User: How does a binder cover a surface that mixes greasy side chains, charges and loop backbone without burying polar groups unpartnered? That is the problem at this site on a RuvC-like resolvase from Microbacterium.

The target: MTILLSLDPGGTTGYSVWHYGVVTPLNLIEHGQIPGGLDGFVSWARGFQTRQHIDEIVAEDFVDDGRTVSPDVTPLLIKGAVIDRWSDSDVQITWQLNTYKAHADDILLKRVGFWFVGQEHARDSARHAIAYLKVRDHRPTMKRIWPPKPRTRTAAA

The starting nanobody, our first template: QVQLQESGGGLVQAGGSLRLSCTASGRLFDDYAMGWFRQAPGKDREFVAAIAESSDKTDNAGSVKGRFTISRDNAKNTVYLQMNSLKPEDTAVYYCAALNLLLPGLLTSFSYWGQGTQVTVSS

Predicted starting complex, target first:
């Protein structure tokens, strides 16, 4: 069984912790939001690492596409902190573009129970976790979130 | 739609072994991934192991990896948990459960549950 940490880095970082396996679909262990930018993230990560084993990290990557004169670099600083803390471990780290969130829209999150009321950034971390498993074609998760077409009413009668 | 009954629990000394069985009633047992969960007093239920519907693919919790083995016999509508090298920390009520992947929008891993069987590991 695999434990996945998903991160949406920012001035308030969203996070979610999941388990999944060969047989088991993506299941939520924990979610939350971390205020305080880089300093808040570093303090949280120190405590988190002592209490929660993880096998994998998926996180939104920082991209400067040149469209913003003075981009907020807080996500880039947090990317550096993630690399510093986990790159010398057995933890697999994956960076995803912000466009990966399109795999899991609001309707989907509400349907599957990952609509965390008042926690937009935690929801975005859930979108990244779902996209991460979708891109990998994780069959139990795909069947749970995008089930085959329902059987007709003759099967239900 | 599926009724599950566990058996094989009991008292065992640390380092000992037990084999749990879970028999399902219902014609669609082969359609379900099956799993074992446990609940110690004052704790939430935790995942132990799972096995796929039609294959020998399995998942284990890290705490039981290498000590517990899940298996199934679809002809007997039965899933097993072989527990070796038992520790006092393994003391719990053990539940059999069936995962219904055909239910859309459910995020719990398992939809049907047995009544549980007590396992007690003494030091």
């Amino acid at each position: 069984m695999t434990i996945l940490l998903s991160l949406d880095p920012g001035g308030t970082t969203g996070y979610s912790v999941w388990h999944y396996g060969v047989v088991t679909p993506l299941n939520l262990i924990e979610h939350g939001q971390i205020p305080g930018g880089l300093d808040g993230f570093v303090s949280w990560a120190r405590g988190f690492q002592t209490r929660q084993h993880i096998d994998e990290i998926v996180a939104e990557d920082f991209v400067d596409d040149g469209r913003t004169v003075s981009p907020d670099v807080t996500p880039l600083l947090i990317k550096g902190a993630v690399i510093d803390r986990w790159s010398d471990s057995d933890v697999q780290i994956t960076w995803q573009l912000n466009t990966y969130k399109a795999h899991a829209d609001d309707i989907l999150l509400k349907r599957v129970g990952f609509w965390f009321v008042g926690q937009e950034h935690a929801r975005d971390s859930a979108r990244h976790a779902i996209a991460y498993l979708k891109v990998r074609d994780h069959r139990p998760t795909m069947k749970r979130i995008w089930p085959p077409k329902p059987r007709t009413r003759t099967a239900a009668a | 739609q599926v009724q599950l009954q566990e058996s094989g629990g009991g008292l065992v000394q640390a380092g000992g072994s037990l084999r749990l069985s879970c028999t399902a009633s219902g014609r669609l047992f082969d359609d379900y991934a099956m799993g074992w969960f446990r609940q110690a007093p004052g704790k939430d239920r935790e995942f132990v192991a799972a096995i796929a519907e039609s294959s020998d693919k399995t998942d284990n919790a890290g705490s039981v990896k290498g000590r517990f083995t899940i298996s199934r016999d679809n002809a007997k509508n039965t899933v097993y948990l072989q527990m070796n090298s038992l520790k006092p920390e393994d003391t719990a009520v053990y539940y059999c459960a069936a995962l219904n992947l055909l239910l859309p929008g459910l995020l719990t891993s398992f939809s049907y549950w047995g009544q549980g069987t007590q396992v007690t590991v003494s030091s």

Reply: It has to match both shape and chemistry, patch by patch. All structures and outcomes here are computed, not measured. Numbering runs sequentially along each chain, without an antibody scheme.

User: The first step puts asparagine in place of Leu107 and lysine in place of Thr108, in the nanobody's CDR3. What happens?

Reply: Leu107 rests on target Val112 and makes a backbone hydrogen bond with target Arg144, which Thr108 grazes. Predicted affinity is lower, and no reliable pose emerges. Losing a greasy contact could hurt, as could a positive charge near arginine.

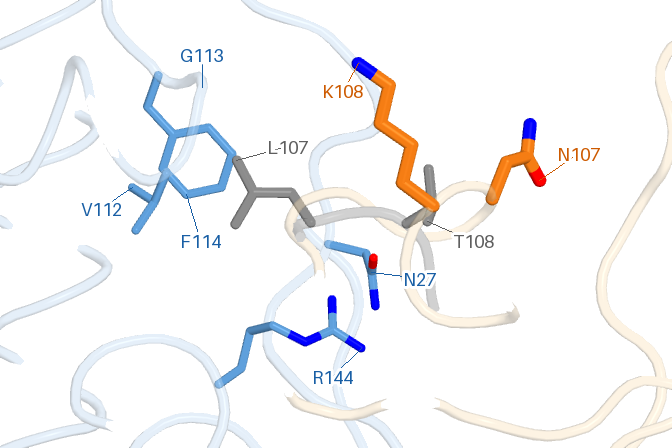
Asn107 and Lys108 overlaid on the template's pose near target Val112 and Arg144, with old side chains gray, new ones orange and target residues blue. These views use one predicted model apiece and draw its polar contacts as dashes; the discussion ignores those that don't recur across predictions.

User: What about methionine in place of Pro104, valine in place of Leu106 and threonine in place of Leu107?

Reply: Pro104 lies against target Pro147, and both leucines make backbone hydrogen bonds with target Arg144. The calculation disfavors this variant and cannot place it confidently. Removing proline and adding beta-branched residues may reshape the loop.

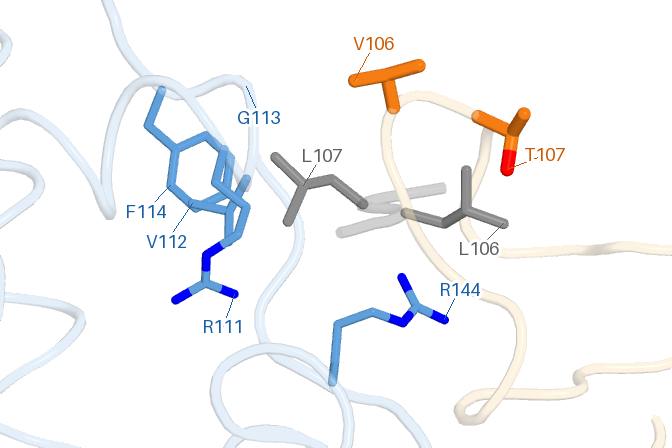
Thr107 and Val106 overlaid near target Val112 and Arg144.

User: And leucine in place of Lys57, glycine in place of Leu107 and valine in place of Ser109?

Reply: Lys57, in CDR2, touches target Val22, Leu107 covers target Val112, and Ser109 hydrogen-bonds to target Asn27. This design is predicted to bind worse. Its pose is uncertain, but glycine offers no side chain for packing, and valine no hydroxyl.

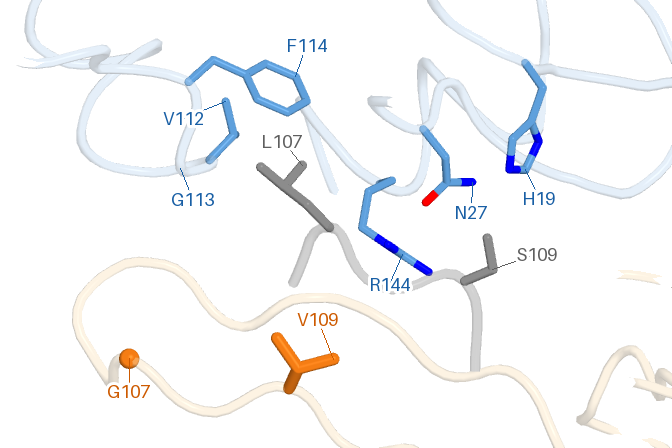
Val109 and Gly107 overlaid near target Asn27 and Val112.

User: Suppose we put glycine in place of Leu101 and tyrosine in place of both Leu106 and Ser109?

Reply: These CDR3 residues meet target Lys143, Arg144 and Asn27, respectively. The mutations are predicted to destabilize the complex, leaving no dependable pose. Two large rings may be hard to fit, though the lost leucine at 101 could also matter.

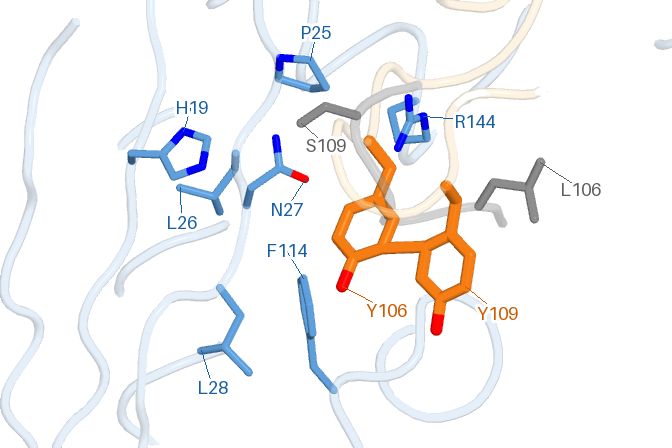
Tyr106 and Tyr109 overlaid near target Asn27 and Arg144.

User: How about arginine in place of Ser109 and aspartate in place of Ser111?

Reply: Ser109 has its bond to target Asn27, while Ser111, also in CDR3, has no steady partner. Predicted affinity is much higher, and this becomes the template. Asp111 forms a salt bridge with target Arg144, and Arg109 brushes that arginine and Asn27. The binder's Phe47 gains target His19, and its Leu99 gains target Pro25 and Arg144. Charge pairing is a plausible cause, though neither mutation is tested alone.

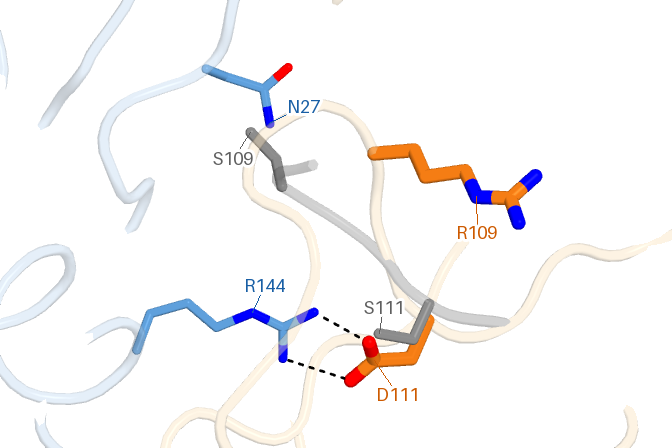
Arg109 and Asp111 with target Asn27 and Arg144, the old binder overlaid on the new pose.

User: What follows from serine in place of both Asp30 and Ala52, with phenylalanine in place of Leu107?

Reply: Asp30, in CDR1, has no lasting contact, and Ala52, in CDR2, grazes target Val23. Leu107 now nestles among target Pro25, Val112, Phe114, Arg144 and Ile145, with backbone hydrogen bonds to Asn27 and Val112. The modelled interface deteriorates sharply. The serines change no contacts of their own, but Phe107 keeps only the packing against Val112 and Phe114. A rigid ring probably fits this hollow poorly.

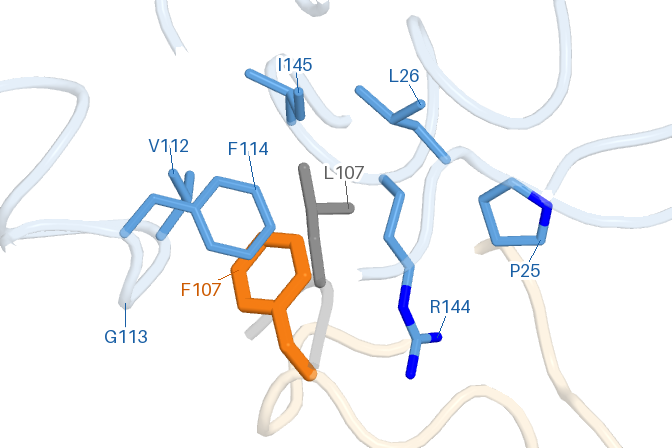
Phe107 with target Val112, Phe114 and Ile145.

User: What of glutamine in place of Asp59, valine in place of Leu101 and phenylalanine in place of Leu102?

Reply: Asp59, in CDR2, hydrogen-bonds to the backbone of target Val22, Val23 and Thr24, and to the threonine's side chain. Leu101 touches target Pro25, Pro140 and Lys143; Leu102 skims target Pro147 and Pro148. The calculation strongly disfavors the variant and finds no trustworthy pose. Longer, neutral glutamine may not reproduce aspartate's bonds.

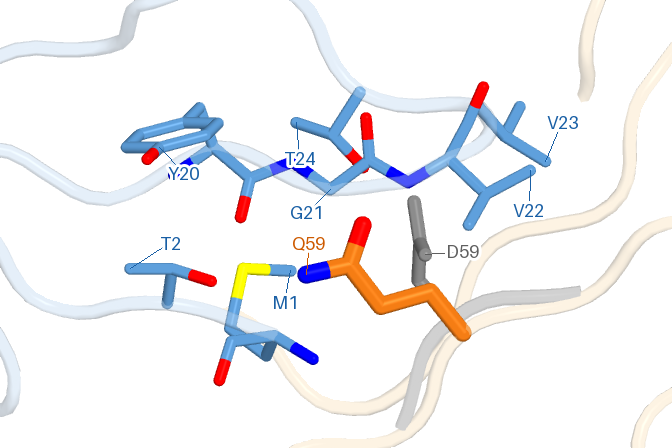
Gln59 overlaid near target Val22, Val23 and Thr24.

User: And arginine in place of Lys57 with glutamate in place of Asp59?

Reply: Lys57 only brushes target Val22 and Val23, beside Asp59's network. Although both charges are preserved, the pair is predicted to bind far worse, with an unresolved pose. Side-chain length may matter as well as charge.

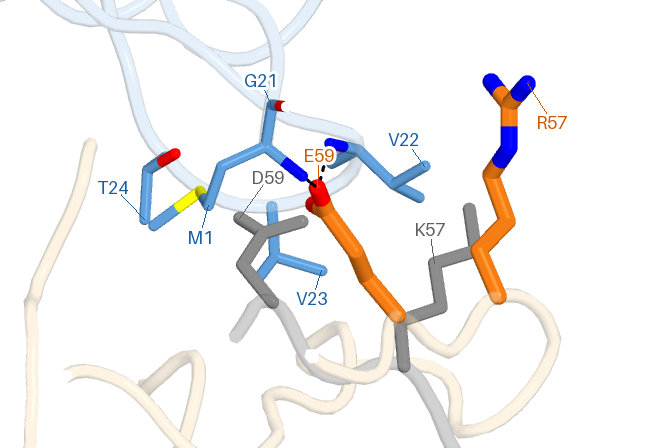
Glu59 and Arg57 with target Val22, Val23 and Thr24.

User: What if we put methionine in place of Asp59, leucine in place of Thr108 and aspartate in place of Arg109?

Reply: Asp59 holds the target's Val22 loop, Thr108 leans on target Phe114, and Arg109 lightly meets target Asn27 and Arg144. Predicted affinity is much lower, and the placement is unreliable. Methionine cannot replace a carboxylate's hydrogen bonds, which may explain part of this.

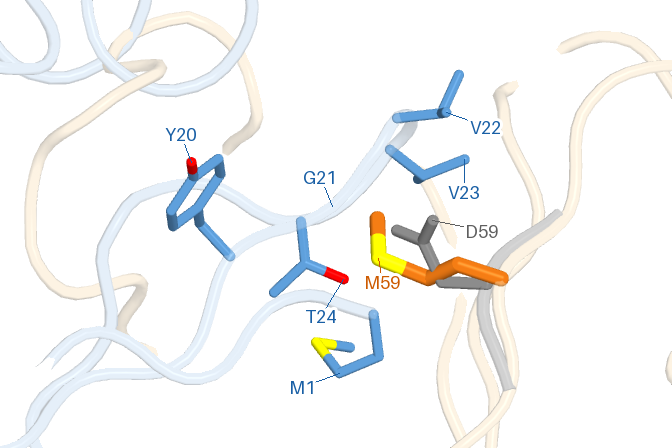
Met59 overlaid near target Val22, Val23 and Thr24.

User: How does serine in place of both Asp30 and Ala52 fare alongside tryptophan in place of Phe110?

Reply: In this template Asp30 and CDR3's Phe110 lack steady contacts, and Ala52 grazes target Val23. The modelled interface improves greatly, so all three carry forward. Trp110 just reaches target Asn27, the binder's Gly105 gains a backbone hydrogen bond with the backbone of target Arg144, and Leu107 loses its bond to Asn27. These contacts hardly explain so large a gain. The serines' presence here does strengthen the case against Phe107 earlier.

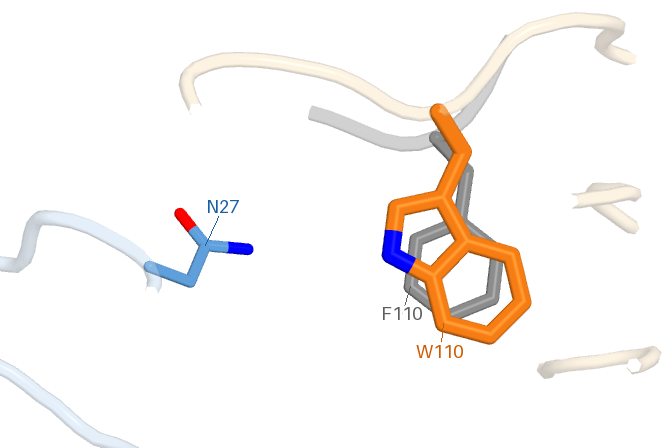
Trp110 with target Asn27.

User: What about isoleucine in place of both Ala33 and Leu101, and arginine in place of Leu102?

Reply: Ala33, in CDR1, scarcely reaches target Val23, Leu101 rests on target Pro140, and Leu102 skims target Pro147. The set is predicted to stabilize the complex and becomes the template. Ile33 and the binder's Ser52 now press on Val23, while its Ala50 loses that contact and Asp59 loses target Met1. Ile101 and Arg102 have no steady partners, so fuller coverage of the greasy valine is the likeliest benefit.

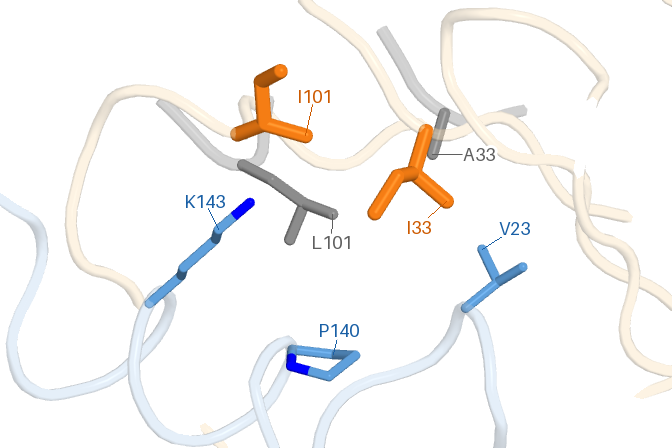
Ile101 and Ile33 with target Val23, Pro140 and Lys143.

User: And leucine in place of Pro104, valine in place of Thr108 and asparagine in place of Arg109?

Reply: Pro104 sits on target Pro147, Thr108 on target Leu28, and Arg109 now makes a backbone hydrogen bond with target Arg144. This variant is predicted to bind much worse. Leu104 keeps Pro147, Val108 shifts to target Gly113, and Asn109 only brushes Arg144. The binder's Asn100 and Ile101 gain contacts, but Gly105 loses its backbone bond and Leu107 loses target Trp18 and Leu26. CDR3 appears to settle differently.

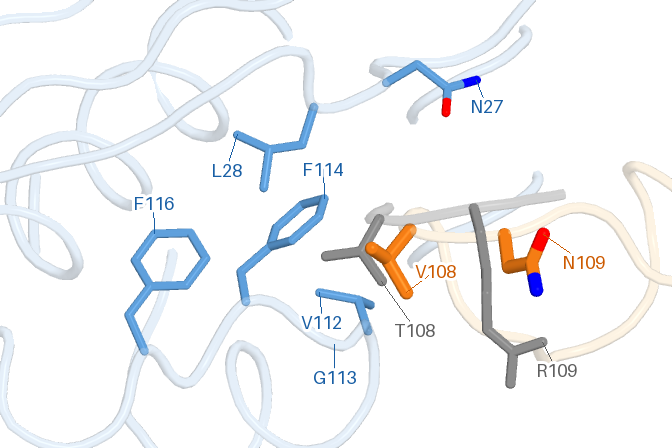
Val108 and Asn109 with target Asn27, Leu28 and Gly113.

User: What happens with isoleucine in place of Pro104 and glutamine in place of Gly105?

Reply: Pro104 meets target Pro147, and Gly105 pairs backbone to backbone with target Arg144. The pair is strongly disfavored by the calculation. Ile104 still touches Pro147, but Gln105 merely grazes target Arg111. Asn100 and Ile101 again gain contacts, while Leu107 loses target Trp18, Leu26 and its backbone bond to Leu28. Proline's rigidity and glycine's unusual backbone angles may help position that leucine.

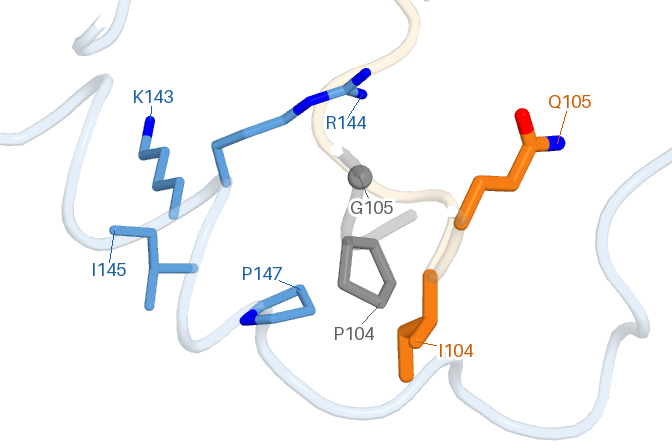
Ile104 and Gln105 with target Arg144 and Pro147.

User: How about serine in place of Asp59, glutamine in place of Pro104 and asparagine in place of Thr108?

Reply: The old residues engage the target's Val22 loop, Pro147 and Leu28, respectively. The mutations are predicted to destabilize the complex severely, and no convincing pose results. Serine is probably too short to sustain aspartate's network, and CDR3 may also suffer.

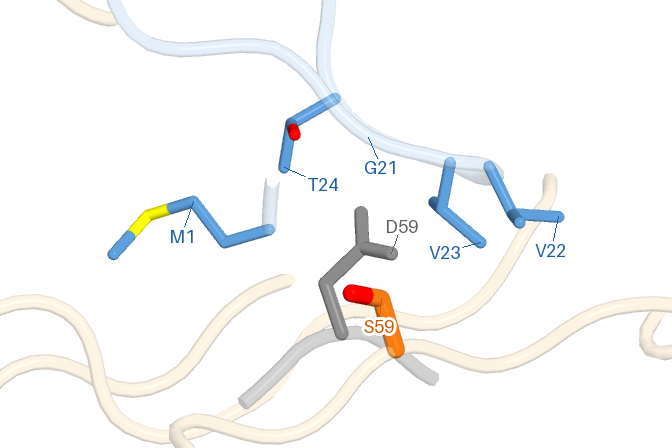
Ser59 with target Val22, Val23 and Thr24.

User: And serine in place of Asp59, leucine in place of Asn100 and phenylalanine in place of Leu107?

Reply: Asp59 grips that same loop, and CDR3's Asn100 brushes target Arg144. Leu107 fits among target Trp18, Leu26, Val112, Ile130 and Ile145, bonding to the backbone of Leu28 and Val112. Predicted affinity falls steeply, with the pose in doubt. Two well-connected residues change together, so the cause cannot be singled out.

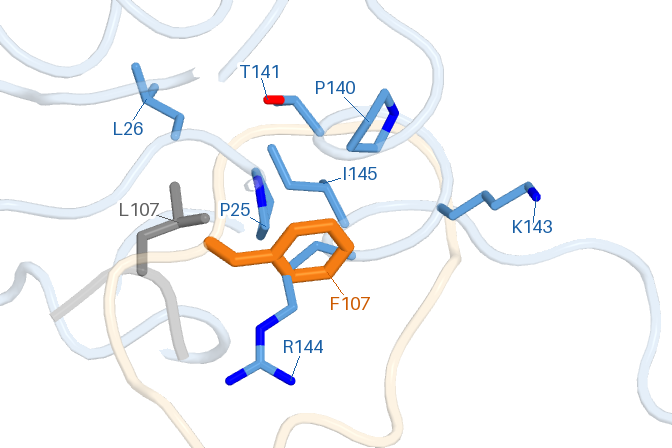
Phe107 overlaid near target Leu26, Arg144 and Ile145.

User: Which design comes out best, and what does this target want?

Reply: The best carries Ser30, Ile33, Ser52, Ile101, Arg102, Arg109, Trp110 and Asp111. It is predicted to bind far better than the start, with a confidently modelled interface.

Its sequence: QVQLQESGGGLVQAGGSLRLSCTASGRLFSDYIMGWFRQAPGKDREFVAAISESSDKTDNAGSVKGRFTISRDNAKNTVYLQMNSLKPEDTAVYYCAALNIRLPGLLTRWDYWGQGTQVTVSS

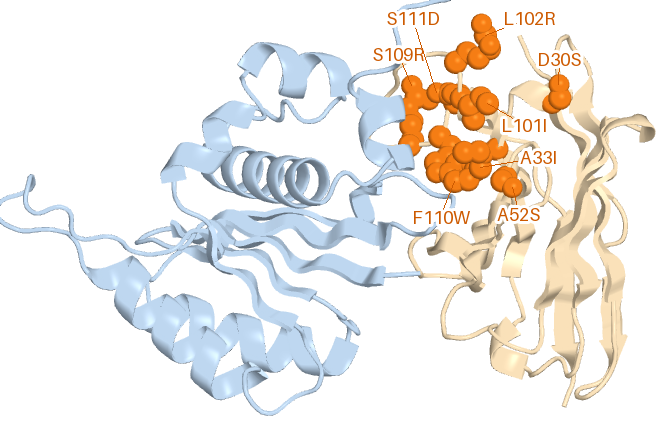
The whole final complex, with the target pale blue, the binder pale orange and side chains differing from the start as orange spheres.

The predictions favor two anchors on the binder: a short carboxylate at 59 for the target's Val22 to Thr24 backbone, and leucine at 107 for the greasy hollow around target Val112 and Ile145. They also favor aspartate at 111 opposite target Arg144, isoleucine at 33 against target Val23, and tryptophan at 110, which ends up on target Thr24. Pro104 and Gly105 seem to shape CDR3 for backbone bonding with that arginine.

The calculations argue against longer or neutral residues at 59, against polar, aromatic or absent side chains at 107, and against replacing Pro104. Because every step combines mutations, these preferences remain inferences.